# Designing a minibinder for isopentenyldiphosphate isomerase

The target is isopentenyldiphosphate isomerase from Cytophagales.

Target sequence: MEYLAIYNAQNEPLQQTLPRRQVHELGHWHRTAQIFVHHPEQGYLCHRRSRHKDLFPSLWDISIGGHLSPGESYETCAARELSEELGLAVTPADVRFVAVMSIDGQDEQAQLLDREHAGIFLYQTQREAQSFEFQREEIEVVQYVPVRQLVGELQAPEPVRAFIPLQTQFLEMLQLVQELVLKP

Starting binder: MSDEERDEELEEKLEALEEAAEKGESLIVIIPVGKTSFQFNSKNYKPEFFEFLYRILIKIIKQ

Modelled complex:
């Protein structure tokens, strides 16, 4: 049973851990890391979630992400998630912290709440999409998408690919992350 | 709140973050943007970042 540390709405620790299922059933604030993987010529690495995921199965996400383990820092989690999900050997020094974004969301189909203080990170790479050794339990397929195309898809009323229903938040994240890409 | 009042409030928050960063002090400010919010800690950034951040946040708010 996976456990999550919980926080208040101001991202202050409550010094309590709860089963993941309870956190999402009751809507407790918790922390995640969301890492935007950027290739200078090919754009942002998006992925289609495995059909076996409990939340948003088979939908597209624009970052690599996961829950912080109890006691874990944002930076340590970001490096761990990249290493585990993409088969990389990265450390906290390889990721660039951008901001914390607090998202009060839900999965309506699953009737679960998803209240996250998401640590947003940037990881820049020259690796081709085919070179990643991703976890099949988490990821069906990965694809770089140029930023203009990605923004267009997120804004489209009838998009070509089905994203997690956080298009507004994704656009806000991209605005901030893209500015850091342009200003090394 | 009017656009002018919102812009002034945002500017005041970012000036406080910039000042704290110049002094090497930790100040945490939460900035609401629509139905979400961003949290910034002055210790994570150089002071110059906050002028840059104002421009980014205004762009996000206007979309």
């Amino acid at each position: 049973m996976e456990y999550l540390a919980i926080y208040n709405a101001q991202n202050e620790p409550l010094q309590q851990t709860l089963p993941r299922r309870q956190v999402h059933e009751l809507g407790h604030w918790h922390r995640t890391a969301q890492i935007f993987v950027h290739h200078p010529e090919q754009g942002y690495l998006c992925h289609r979630r495995s059909r076996h995921k409990d939340l948003f199965p088979s939908l597209w996400d624009i970052s690599i992400g996961g829950h912080l383990s109890p006691g874990e820092s944002y930076e340590t989690c970001a490096a761990r998630e990249l290493s585990e999900e993409l088969g990389l050997a990265v450390t906290p020094a390889d990721v660039r912290f951008v901001a914390v974004m607090s998202i009060d969301g839900q999965d309506e189909q699953a009737q679960l709440l998803d209240r996250e203080h998401a640590g947003i990170f940037l990881y820049q790479t020259q690796r081709e999409a085919q070179s990643f050794e991703f976890q099949r339990e988490e990821i069906e397929v990965v694809q770089y998408v140029p930023v203009r195309q990605l923004v267009g898809e997120l804004q489209a009323p009838e998009p070509v690919r089905a994203f997690i229903p956080l298009q507004t938040q994704f656009l806000e994240m991209l605005q901030l992350v893209q500015e850091l890409v342009l200003k090394p | 709140m009017s656009d002018e009042e919102r812009d002034e409030e945002l500017e005041e928050k970012l000036e406080a973050l910039e000042e704290a960063a110049e002094k090497g002090e930790s100040l945490i400010v939460i900035i609401p943007v629509g139905k979400t919010s961003f949290q910034f800690n002055s210790k994570n950034y150089k002071p110059e970042f906050f002028e840059f951040l104002y421009r980014i946040l205004i762009k996000i708010i206007k979309q």

All structures and binding effects here come from computed models of the complex and assessments of their interfaces, not from measurements.

## The binder's second strand and second helix

What happens when T36R and F52S are made together? The binder's strand residue Thr36 touches target Met101 and Gln169 and hydrogen-bonds to Glu172, while its helix residue Phe52 rests against target Glu179 and Lys183.

Prediction: The mutant is a better predicted binder and becomes the parent sequence. Arg36 keeps the same neighbours and forms a salt bridge with target Glu172, while Ser52 hydrogen-bonds to target Glu179 and Lys183. Both plausibly suit these charged surroundings, but neither can be credited alone.

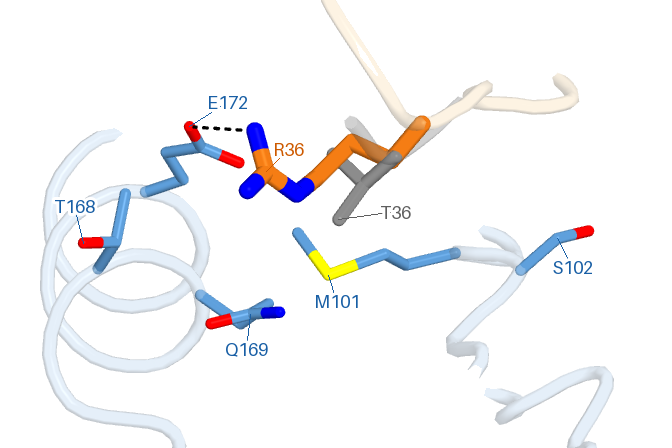
T36R, with the old side chain gray, the new one orange, and target residues including Met101, Gln169 and Glu172 blue. In every panel, a dashed line is a polar contact in that particular model; the discussion ignores those that don't recur across predictions.

What does F49L do in the helix, where the binder's Phe49 lies against target Glu179 and Leu180?

Prediction: Predicted affinity falls, so Phe49 stays. Leucine only grazes target Leu180, and probably gives up the ring's contact without offering anything in exchange.

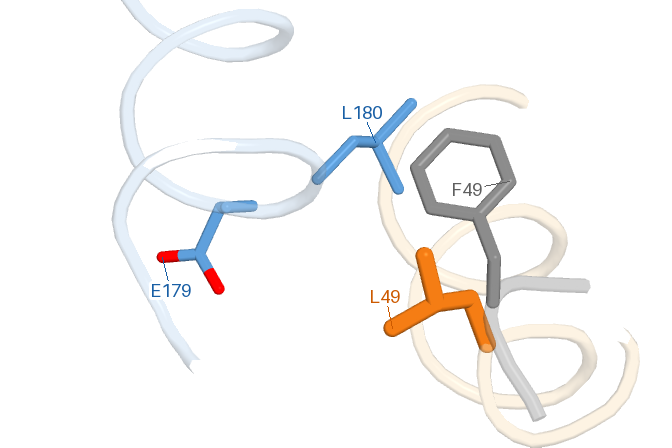
F49L beside target Glu179 and Leu180.

## The connecting loop and its flanks

How does Y45W fare? The binder's loop residue Tyr45 touches target Val98 and hydrogen-bonds to its backbone.

Prediction: Predicted affinity rises, and the change is carried forward. Trp45 preserves those interactions and also reaches target Leu180. Its larger ring system likely covers more hydrophobic surface while still donating a hydrogen bond.

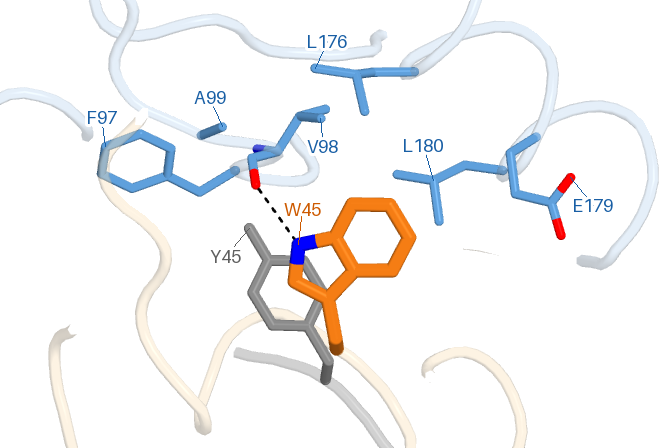
Y45W among target Phe97, Val98, Leu176 and Leu180.

What follows from combining F38I and N44D? The binder's Phe38, on the strand, contacts target Met101 and Leu176, and its Asn44, in the loop, contacts target Phe97.

Prediction: This is a far poorer predicted binder, and both changes are dropped. The new residues keep those partners, but Asp44 sits near the target's similarly negative Glu75, and binder Trp45 loses its hold on target Val98. Charge repulsion, loss of the aromatic ring, or both could be responsible.

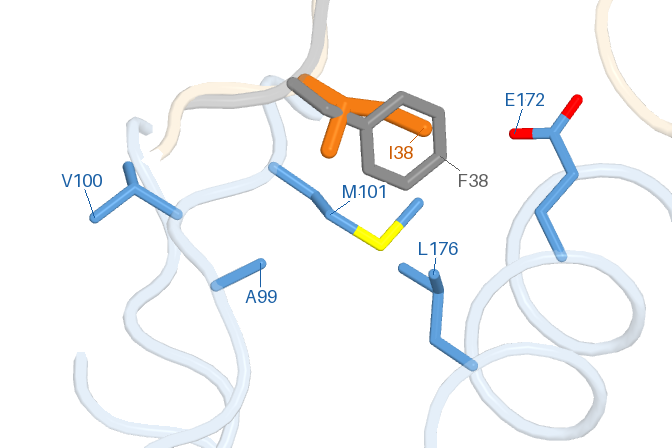
F38I near target Met101, Glu172 and Leu176.

What about F49Q, with the binder's Phe49 now resting against target Leu180 and Lys183?

Prediction: The result is a better predicted binder and the new parent sequence. Gln49 hydrogen-bonds to the backbone of target Lys183, and binder Trp45 gains contact with target Glu179. Unlike leucine, glutamine can replace the ring's contacts with a polar interaction, which may explain the difference.

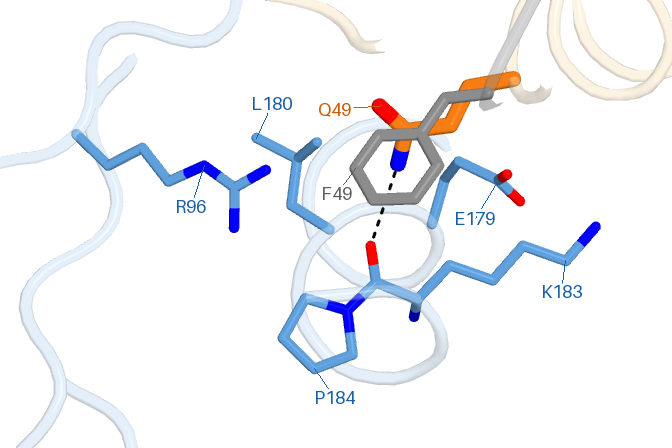
F49Q with target Glu179, Leu180, Lys183 and Pro184.

How does N44A affect the loop, where binder Asn44 touches target Phe97?

Prediction: Predicted affinity is about the same, and the parent sequence stands. Alanine still meets target Phe97, suggesting that this contact does not need an amide.

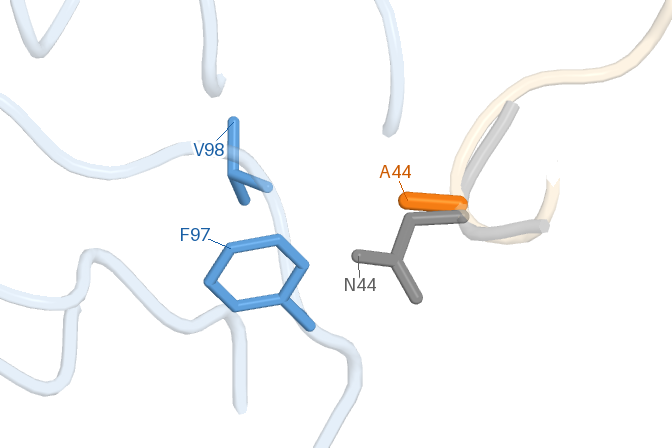
N44A next to target Phe97 and Val98.

What is the effect of W45M? The binder's Trp45 hydrogen-bonds to the backbone of target Val98 and nestles against Val98, Glu179 and Leu180.

Prediction: Predicted affinity falls sharply, so tryptophan stays. Met45 merely brushes target Leu180, and nearby hydrogen bonds to target Lys183 and Pro184 disappear. Methionine is hydrophobic, but it lacks the broad ring and hydrogen-bond donor that seem to anchor this loop.

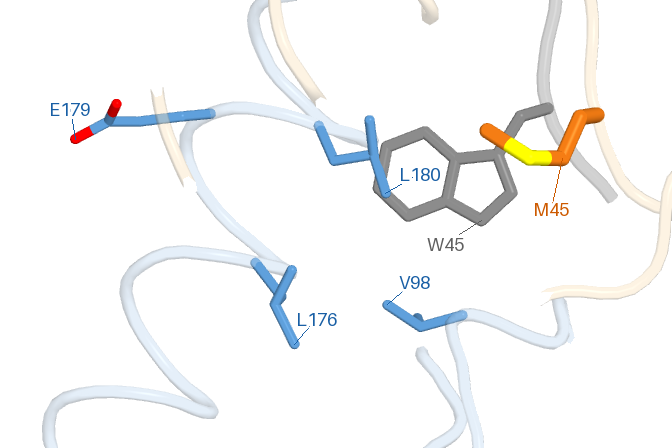
W45M with target Val98, Leu176, Glu179 and Leu180.

And W45R, which replaces the same tryptophan against target Val98, Glu179 and Leu180?

Prediction: A much poorer predicted binder results, and it is set aside. Arg45 retains the hydrogen bond to target Val98 but loses the close packing. The bond alone is apparently insufficient without an aromatic face.

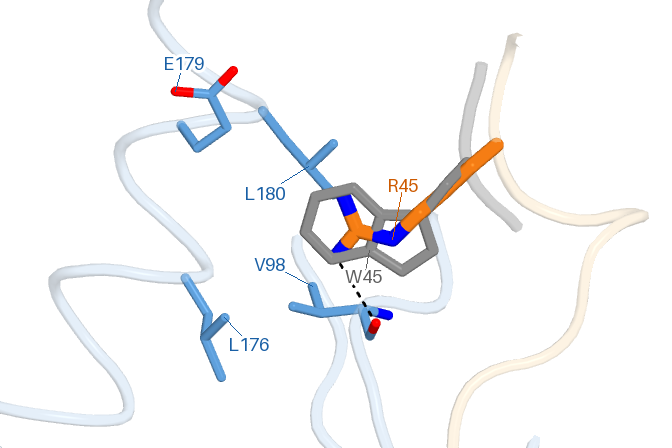
W45R with target Val98, Leu176, Glu179 and Leu180.

## The paired strands and the neighbouring helix

What does Q39M do? The binder's Gln39 hydrogen-bonds to target Asn11, and both touches target Val100 and pairs with it backbone to backbone.

Prediction: Predicted affinity hardly moves, and Gln39 is kept. Met39 maintains the contacts with target Val100 and trades the Asn11 bond for contact with target Phe97. The loss and gain may balance, or the backbone pairing may be what matters most.

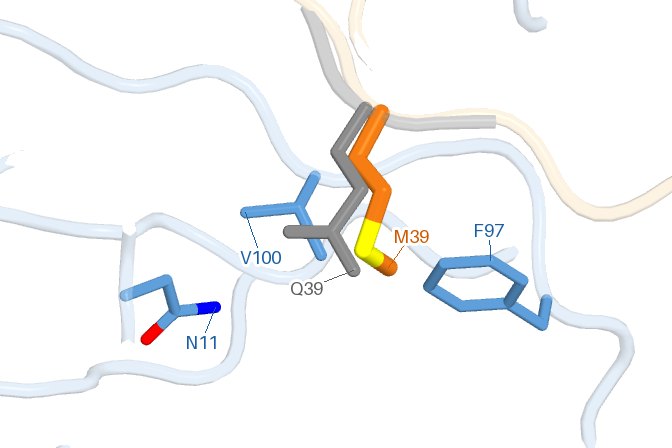
Q39M near target Asn11, Phe97 and Val100.

How does I60F play out in the helix, where binder Ile60 touches target Glu172?

Prediction: Predicted affinity rises, and I60F joins the parent sequence. Phe60 spans target Glu172, Gln175 and Leu176. The larger ring probably fits against both the leucine and the nonpolar stems of its polar neighbours.

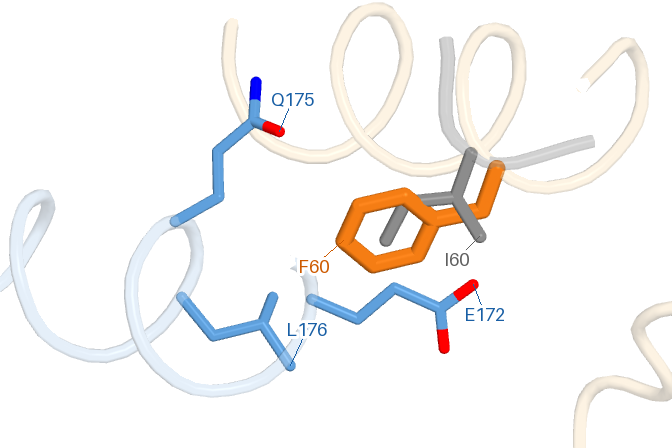
I60F against target Glu172, Gln175 and Leu176.

What if N44A is paired with R55P? The binder's Asn44 touches target Phe97, while its helix residue Arg55 has no steady partner on the target.

Prediction: The mutant is a comparable predicted binder, and neither change is adopted. Ala44 still touches target Phe97, and Pro55 makes no lasting target contact. Proline usually disrupts helices, and the contacts do not explain why it is tolerated here.

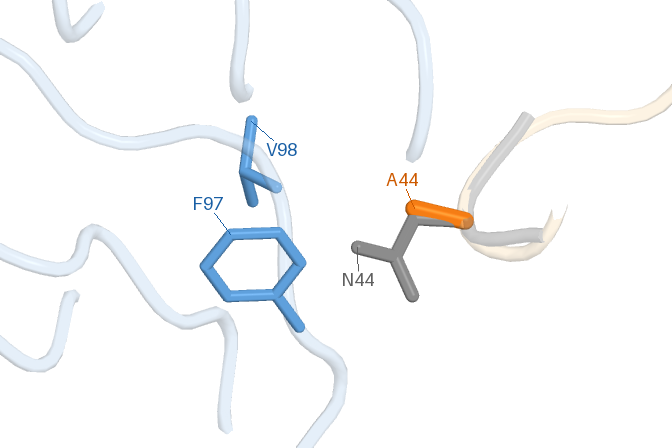
N44A, from the N44A and R55P mutant, beside target Phe97 and Val98.

What comes of Q39S, which shortens the binder residue hydrogen-bonded to target Asn11 and paired with Val100?

Prediction: There is little difference in predicted affinity, so the parent sequence remains. Ser39 keeps only the backbone bond to target Val100. Together with Q39M, this suggests that strand pairing matters more here than the side chain.

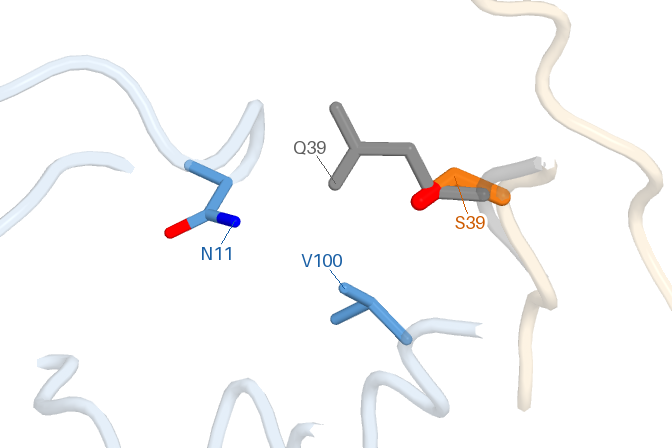
Q39S with target Asn11 and Val100.

## The loop and positions around it

How do W45M and K62Y behave together? The binder's Trp45 engages target Val98, Glu179 and Leu180, whereas its helix residue Lys62 has no stable target contact.

Prediction: Predicted affinity falls steeply, and the pair is discarded. Neither new residue holds a contact with the target, and the binder shifts position. Losing tryptophan is the likely cause, given the earlier result for W45M alone, although the effect of K62Y is not isolated.

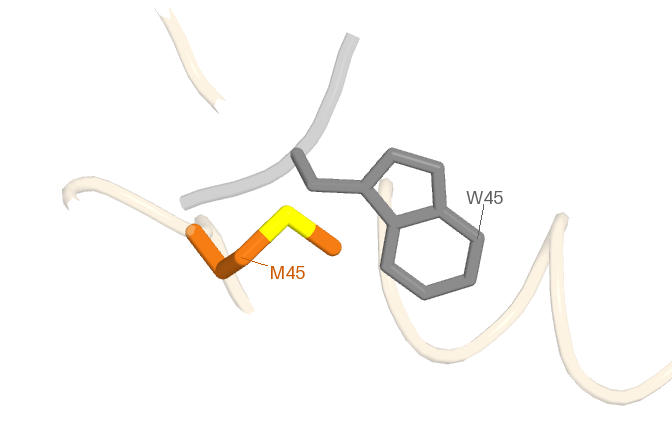
W45M, with the parent binder laid onto the pose of the W45M and K62Y mutant.

What about S37V with W45M? The binder's Ser37 pairs backbone to backbone with target Ser102, and its Trp45 sits against target Val98, Glu179 and Leu180.

Prediction: This mutant is a far poorer predicted binder and is not kept. Val37 preserves the strand pairing, but Met45 only skims target Leu180. The missing tryptophan again seems the likeliest explanation.

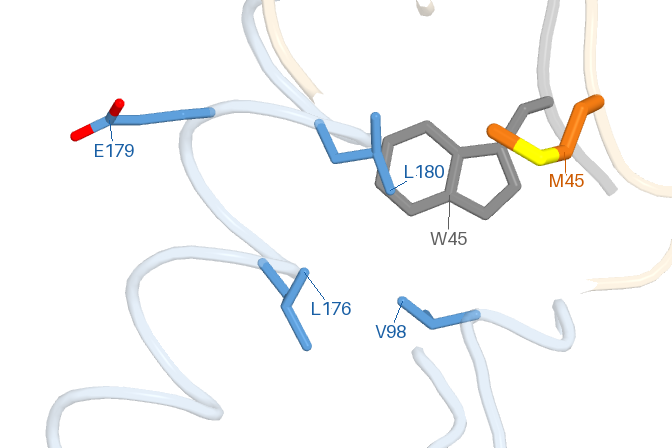
W45M, from the S37V and W45M mutant, near target Val98, Glu179 and Leu180.

What does N41E do on the strand, where binder Asn41 has no consistent contact with the target?

Prediction: Predicted affinity falls a long way, and Asn41 is retained. The mutant cannot be placed reliably on the target, so its contacts offer no explanation.

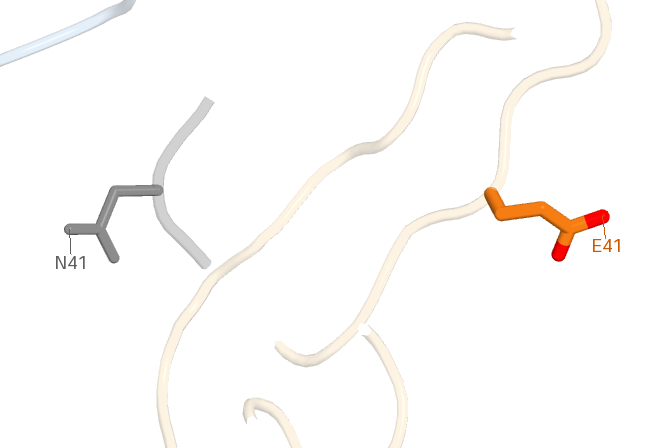
N41E, with the mutant laid onto the parent binder's pose.

## The interface as a whole

The best design carries T36R, Y45W, F49Q, F52S and I60F. It is a far better predicted binder than the starting design, and its interface is modelled with confidence.

Final binder: MSDEERDEELEEKLEALEEAAEKGESLIVIIPVGKRSFQFNSKNWKPEQFESLYRILIKFIKQ

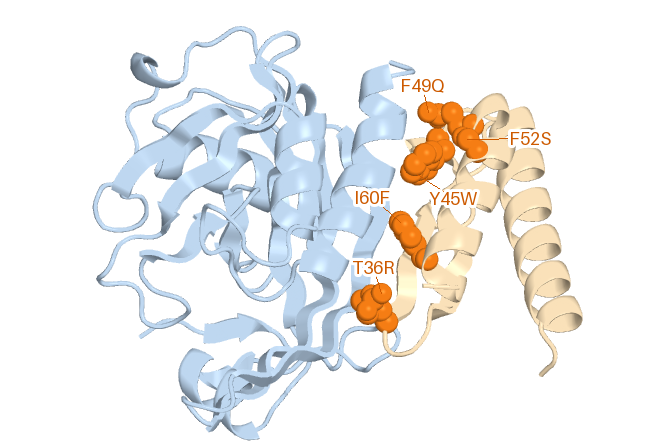
The final complex, with the target pale blue, the binder pale orange, and side chains that differ from the start as orange spheres.

The predictions favor a binder strand that pairs with target Val100 and Ser102 through positions 39 and 37, with some freedom of side chain at 39. Alongside, binder Phe38 and Phe40 cover a hydrophobic patch formed by target Ala99, Met101 and Leu176. The clearest preference is at binder position 45, for a large aromatic residue that can hydrogen-bond to the backbone of target Val98, with tryptophan ahead of tyrosine.

Along the target's helix, the predictions favor phenylalanine at binder position 60 and glutamine at 49, although the glutamine's hydrogen bond does not persist in the final model. Arginine at 36 and serine at 52, supported only as a pair, complement target Glu172 and Glu179. The changes to avoid are methionine or arginine at 45, leucine at 49, glutamate at 41, and F38I combined with N44D.